A surface made of helices poses a mixed chemical problem: a binder must cover exposed hydrophobic side chains while satisfying the charged and polar groups between them. Here that surface belongs to the formate hydrogenlyase maturation protein HycH, and the binder is a nanobody, numbered sequentially along its chain. All structures and changes in binding come from computation, and none has been measured.

Target: MSEKVVFSQLSRKFIDENDATPAEAQQVVYYSLAIGHHLGVIDCLEAALTCPWDEYLAWIATLEAGSEARRKMEGVPKYGEIVIDINHVPMLANAFDKARAAQTSQQQEWSTMLLSMLHDIHQENAIYLMVRRLRD

Starting nanobody: QVQLVETGGGLVQAGGSLRLSCATSGFISLLNSVGWYRQAPGKERELVASIINDGRTKYADSVKGRFTISRDNAKNTISLEMNSLKPDDTAVYYCNIENIFDPSIQNWGQGTQVTVSS

Backbone model:
């Protein structure tokens, strides 16, 4: 019944089904699956992290003001959702690591979980995260 | 610039145990893979064990089940518990910190000798 932010990634089940697909085509497959999930026709994204709305805002506020990482994560309040892919990984990883010293224990735990998800993308570049604001 | 200092090396009889410790001069970041490498005389330096911030580990096949790596970010230390030591484990052991996303960014300790006698 509360507003929250949910980080979802493509499930290992869908990834395994596409293992034989060339890397370029895998990106198209993942985008198509993500679009289908967004439209409610495919349930392919697995929730990996859930944050209460106000706590998400406080968490991303620990990122350096004006930074690319902060602008990216502020896309959730601005647009309702964002996609994180391989092109965002070094920038986000650096930003959350740098911010960790100023974070609470809960925020540090979420940053560690995010870095684990970014590491997964680094290892398998066709993986995407969808980060969405959900109401009820 | 992170400096790494290894301790705990020495001479031990086969079947014995040693615990290596690596103190770091600075914060071990979430971006780091931390680990231990070794180099025996006449051989290439090889990975022994590594650990990343989410707890995932890698071990060389030759040490699996005998060695355990651990990381204490609060104390800025990396430890290697070595059990059931064999003469083949004799080497200089090096502590290493490398960036997961760019392995060319890394730091090495000076090394500590481990000698396992029969």

The nanobody starts with its first binding loop, CDR1, around target Asp97, CDR2 along Ser116, His119 and Asp120, and CDR3 against Val89, Ala93, His119 and His122. Each step mutates the baseline, the best design so far, and is compared with it. Mutations are always in the binder.

## Step 1: Position 31

Q: What does Leu31→Ala do in CDR1?

A: Predicted binding is reduced. Leucine rests against target Ala93 and Asp97, whereas the alanine variant cannot be placed reliably. A lone methyl group may be too small to cover this spot.

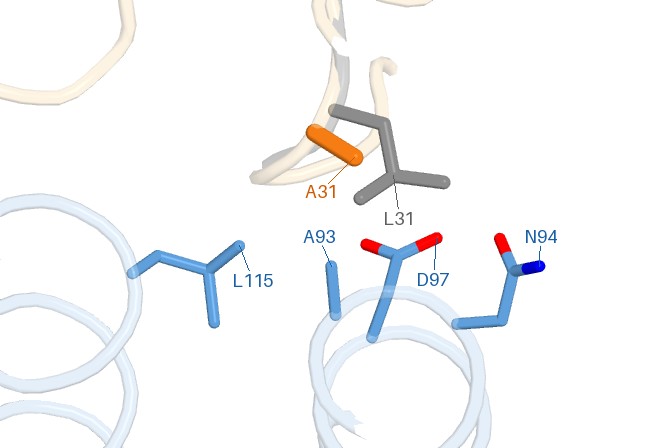
Leu31→Ala near target Ala93, Asn94, Asp97 and Leu115, with the old side chain gray, the new one orange and target residues blue. These views use one predicted model apiece and draw its polar contacts as dashes; only those that persist from model to model count as bonds in the text.

## Step 2: Positions 29 and 52

Q: How does Ser29→Asn + Ile52→Leu fare?

A: The pair is inferior by the score. In the baseline, Ser29 in CDR1 hydrogen-bonds to target Asp97, and Ile52 in CDR2 lies against His119. The variant's binding mode is uncertain, and this step cannot separate the mutations.

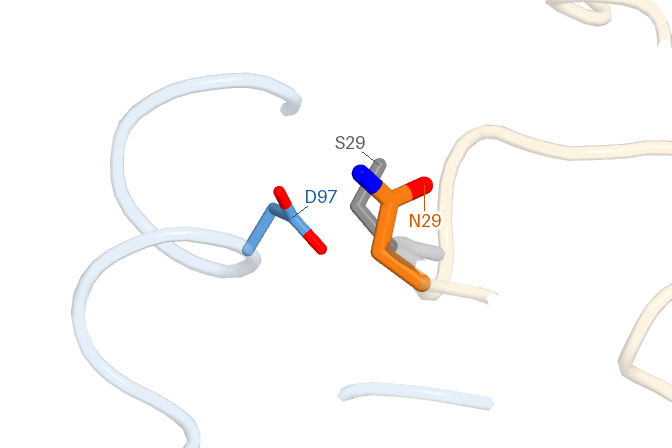
Ser29→Asn beside target Asp97.

## Step 3: Positions 56 and 100

Q: What follows from Arg56→Asn + Ile100→Trp?

A: Predicted binding is reduced, and no dependable pose emerges. Arg56 in CDR2 hydrogen-bonds to target Ser116, touches His119 and forms a salt bridge with Asp120, which neutral asparagine cannot reproduce. Tryptophan also adds bulk where Ile100 in CDR3 meets His119. Either could be responsible.

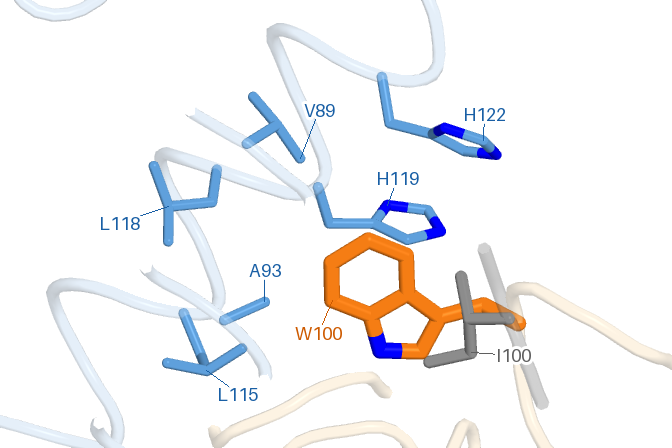
Ile100→Trp among target Val89, Ala93, Leu115, Leu118, His119 and His122.

## Step 4: Position 52

Q: What about Ile52→Leu alone?

A: Predicted binding is essentially unchanged, so the baseline stays. Leucine meets target His119 as its isomer did, and binder Phe101 picks up Leu118. This points toward Ser29→Asn as the liability in step 2.

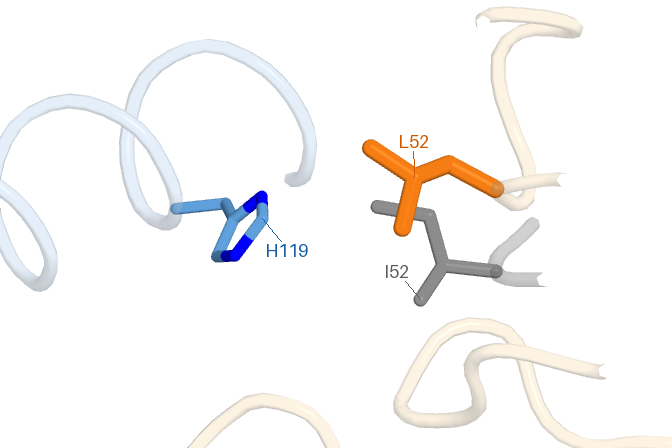
Ile52→Leu beside target His119.

## Step 5: Positions 53 and 54

Q: What happens with Asn53→Arg + Asp54→Glu in CDR2?

A: By the score the variant is inferior, and its placement is doubtful. Asn53 only grazes target Thr112, while Asp54 sits against Ser116 and hydrogen-bonds to it. Glutamate might overshoot that bond, or arginine's charge might lack a partner.

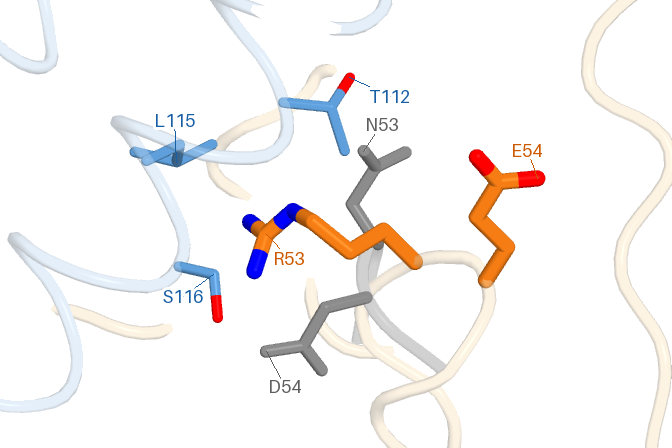
Asn53→Arg + Asp54→Glu near target Thr112, Leu115 and Ser116.

## Step 6: Position 29

Q: What is the effect of Ser29→Glu?

A: It reduces predicted binding and leaves the pose unresolved. Serine's hydroxyl can donate a hydrogen bond to target Asp97. Glutamate normally cannot, and its negative charge may repel the aspartate.

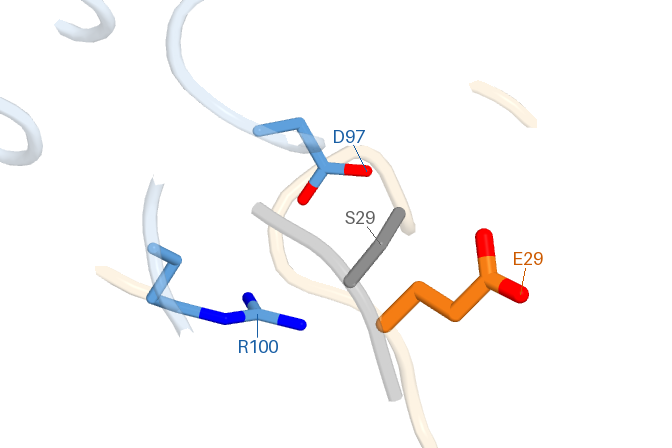
Ser29→Glu near target Asp97 and Arg100.

## Step 7: Position 52

Q: How does Ile52→His compare?

A: Histidine is inferior by the score. Isoleucine and leucine both lie against target His119, but this variant has no trustworthy pose. A rigid polar ring may fit there less easily.

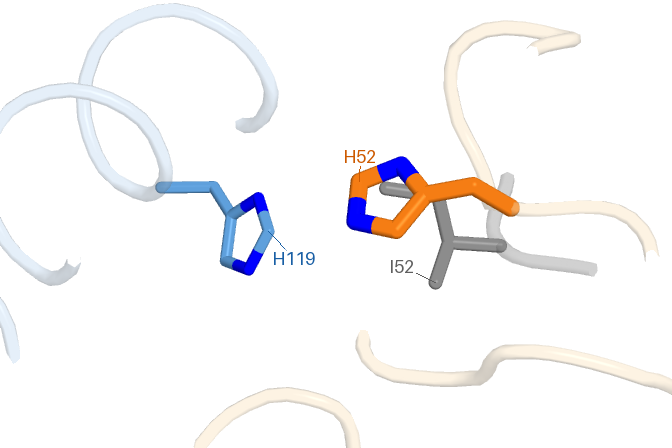
Ile52→His beside target His119.

## Step 8: Position 31

Q: What does Leu31→Trp do?

A: Predicted binding is reduced, without a reliable model of the complex. The large indole ring may crowd the place leucine occupies against target Ala93 and Asp97.

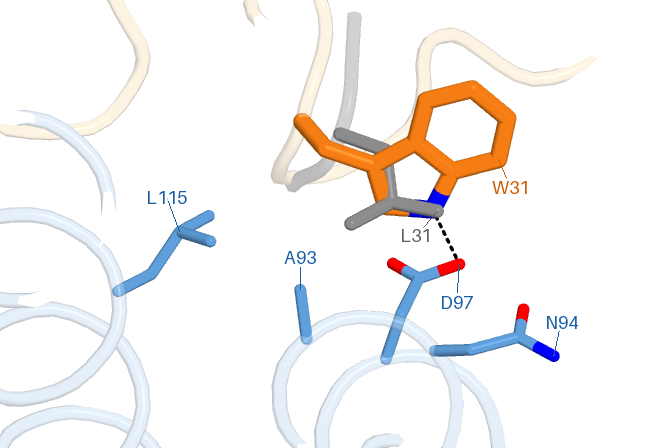
Leu31→Trp near target Ala93, Asn94, Asp97 and Leu115.

## Step 9: Position 56

Q: What comes of Arg56→Thr?

A: Predicted binding is sharply reduced, and the pose becomes uncertain. Threonine lacks the reach and charge with which arginine engages target Ser116, His119 and Asp120. This single mutation suggests that those interactions anchor the baseline.

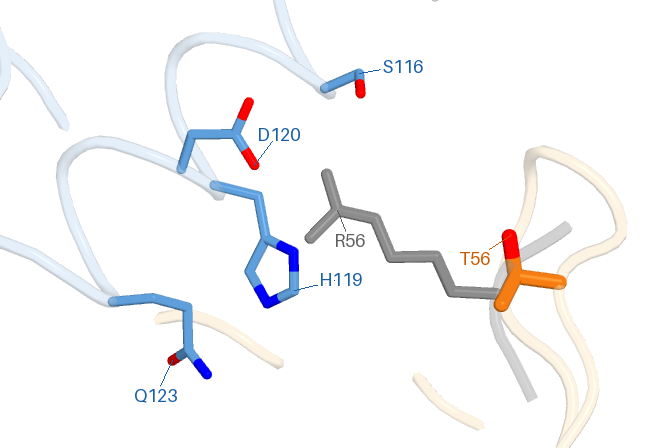
Arg56→Thr near target Ser116, His119, Asp120 and Gln123.

## Step 10: Position 31

Q: How does Leu31→Thr fare?

A: It is superior by the score and becomes the baseline. Threonine touches target Ala93 and Asp97 just as leucine did, so the contacts alone do not explain the gain. With alanine and tryptophan both inferior, a modest, partly polar side chain plausibly suits this partly polar spot.

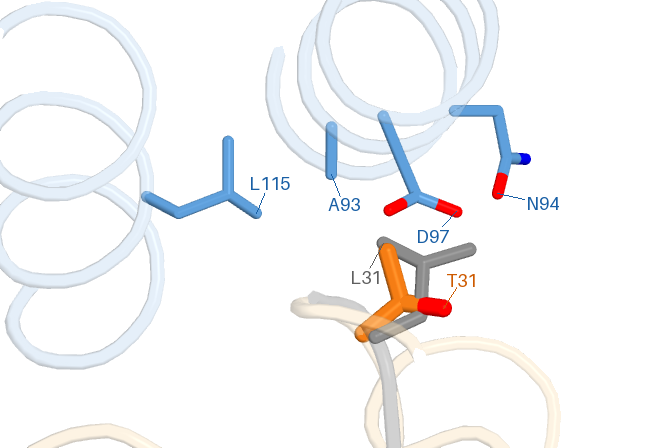
Leu31→Thr near target Ala93, Asn94, Asp97 and Leu115.

## Step 11: Positions 52 and 54

Q: What results from Ile52→Val + Asp54→Thr?

A: Predicted binding is reduced. The shorter valine scarcely reaches target His119. Thr54 lies against Thr112 and Ser116 but lacks aspartate's hydrogen bond to Ser116. A new contact between binder Phe27 and target Arg100 apparently does not compensate, and either mutation could carry the cost.

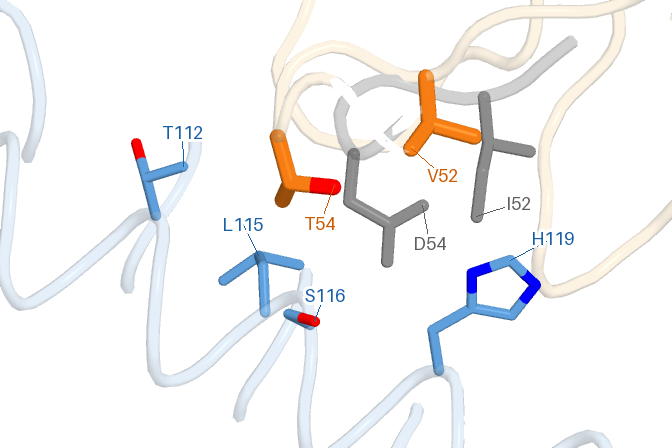
Ile52→Val + Asp54→Thr near target Thr112, Leu115, Ser116 and His119.

## Step 12: Position 53

Q: What does Asn53→Phe bring?

A: Predicted binding is improved, and the mutation joins Thr31 in the baseline. Where asparagine only brushed target Thr112, the phenyl ring covers Thr112, Leu115 and Ser116. Binder Ile100 also reaches His122. Burying exposed nonpolar surface around Leu115 is a likely source of the gain.

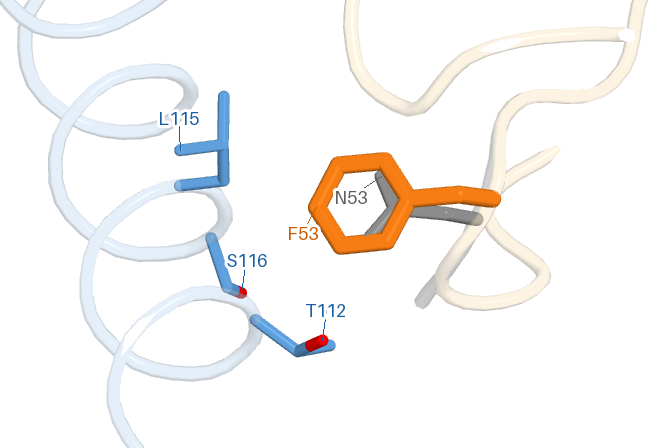
Asn53→Phe near target Thr112, Leu115 and Ser116.

## Step 13: Positions 52 and 56

Q: How does Ile52→Leu + Arg56→Tyr turn out?

A: The pair is far inferior by the score, with no convincing pose. Arg56 had been hydrogen-bonding to target Ser116, including its backbone, touching His119 and pairing with Asp120. Tyrosine cannot make that salt bridge. Since Leu52 was neutral in an earlier baseline, losing arginine is the likelier cause.

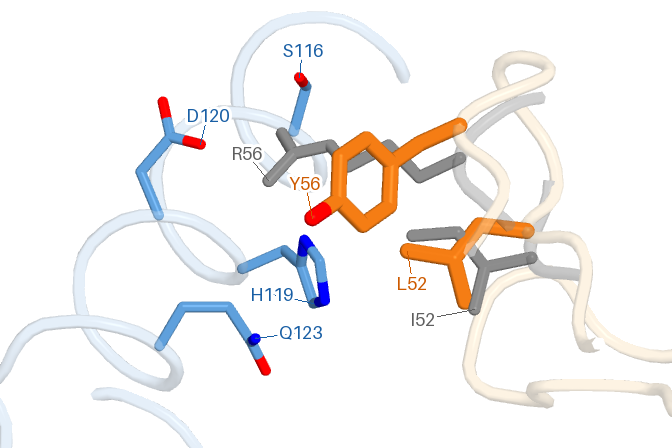
Ile52→Leu + Arg56→Tyr near target Ser116, His119, Asp120 and Gln123.

## Step 14: Positions 58 and 100

Q: What happens with Lys58→Leu + Ile100→Leu?

A: Together they reduce predicted binding. Position 58 in CDR2 makes no lasting target contact either way. Leu100 stays against target His119 but trades packing on His122 for a backbone hydrogen bond, while binder Phe101 loses Pro90. CDR3 may fit less well, though an indirect effect of Leu58 remains possible.

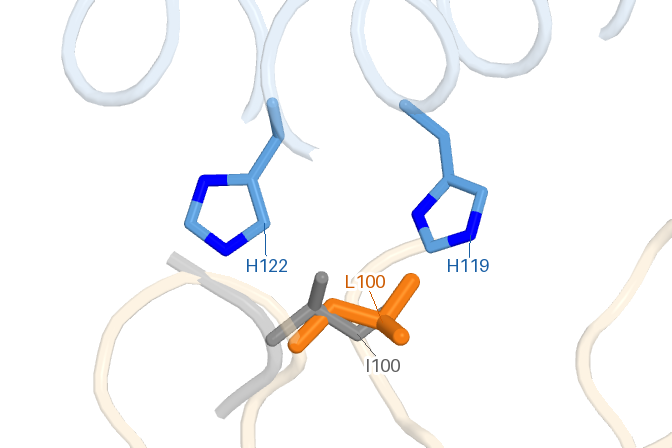
Ile100→Leu beside target His119 and His122.

## Step 15: Positions 52 and 101

Q: What follows from Ile52→Arg + Phe101→Ala?

A: Predicted binding is greatly improved, and both mutations enter the baseline. Arg52 keeps isoleucine's contact with target His119, adds a salt bridge to Asp120, and hydrogen-bonds to Gln123 and the Ser116 backbone. In CDR3, Phe101 had covered Val89, Pro90, Ala93, His119 and His122, whereas Ala101 touches just Ala93 and Asn94.

The nanobody also shifts. Its Ile100 now reaches target Val89 and Ala93, and its Glu98 hydrogen-bonds to His122. Binder Leu30 loses its backbone hydrogen bond to Asp97, and Arg56 its bonds to Ser116. Arginine's polar network and the room freed by alanine could both contribute.

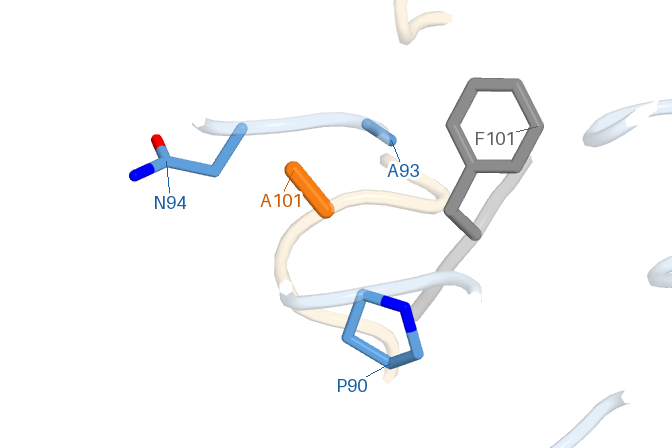
Phe101→Ala near target Pro90, Ala93 and Asn94, with the old binder laid onto the new pose.

## Step 16: Position 52

Q: What does Arg52→Asn do?

A: By the score it is far inferior. Asparagine still touches target His119 but loses the links to Ser116, Asp120 and Gln123, although binder Arg56 regains its bond to the Ser116 backbone. Arginine's length and charge evidently matter in this design. What Ala101 contributes remains untested.

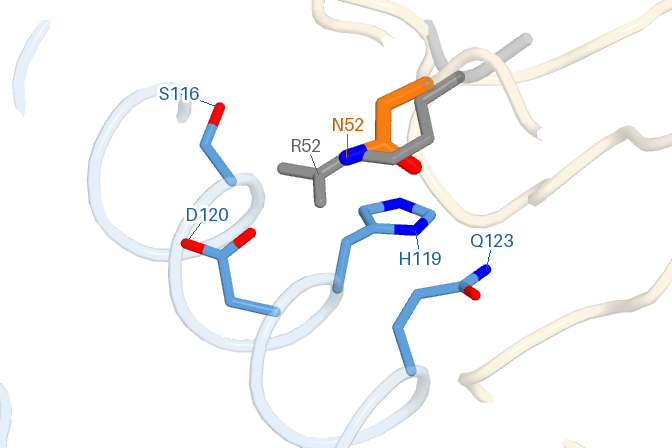
Arg52→Asn near target Ser116, His119, Asp120 and Gln123.

## Step 17: Position 33

Q: How does Ser33→Pro fare in CDR1?

A: Predicted binding is greatly reduced. Proline sits against target His119, which serine hardly touched, so the contacts offer no explanation. Proline restricts the backbone and removes its amide hydrogen, which may disturb the loop.

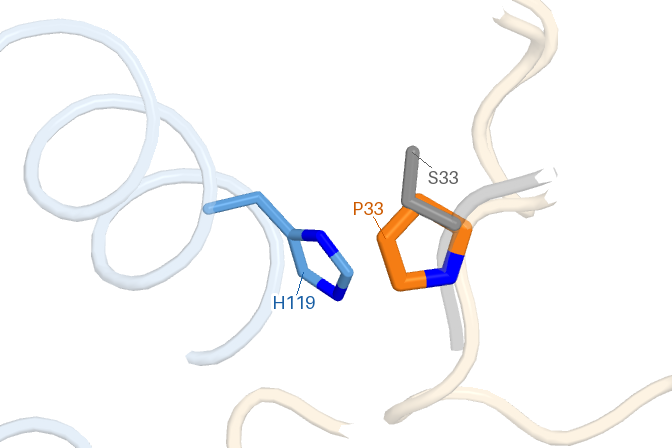
Ser33→Pro beside target His119.

## What the target asks of a binder

The best design comes from step 15 and carries Leu31→Thr + Ile52→Arg + Asn53→Phe + Phe101→Ala. It is far superior to the start by the score, and its interface is modelled with confidence.

Final nanobody: QVQLVETGGGLVQAGGSLRLSCATSGFISLTNSVGWYRQAPGKERELVASIRFDGRTKYADSVKGRFTISRDNAKNTISLEMNSLKPDDTAVYYCNIENIADPSIQNWGQGTQVTVSS

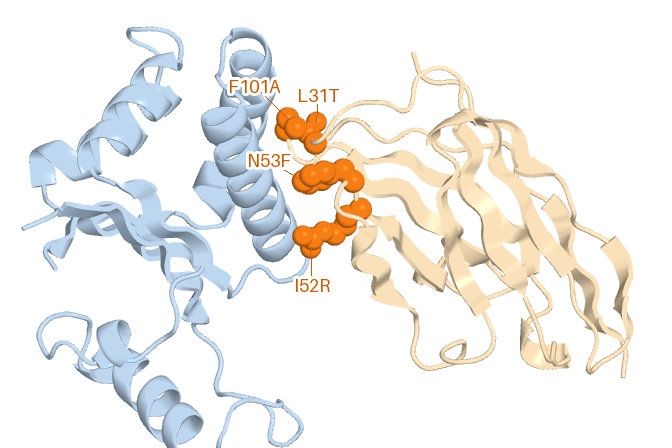
The final complex, with the target pale blue, the binder pale orange and the side chains that differ from the start as orange spheres.

The predictions favor long, positive side chains facing target Asp120. Binder Arg52 and Arg56 both form salt bridges there, and Arg52 also reaches Ser116 and Gln123. Beside them, the models favor an aromatic ring at binder position 53, covering Thr112, Leu115, Ser116 and His119, and a compact threonine at 31, against Ala93 and Asp97.

The remaining support is less directly tested. Binder Leu30 rests on target Arg100 and Leu115, while Asp54 and Glu98 hydrogen-bond to Ser116 and His122 respectively. Hydrophobic Ile100 spans Val89, Ala93, Leu118, His119 and His122, with small Ala101 alongside and Pro103 on target Pro90.

The predictions argue against replacing either arginine with a neutral residue, against very small or very bulky side chains at 31, against glutamate at 29 near target Asp97, and against proline at 33. Above all, they favor matching each part of this surface in size and charge, since added contact alone does not assure a gain.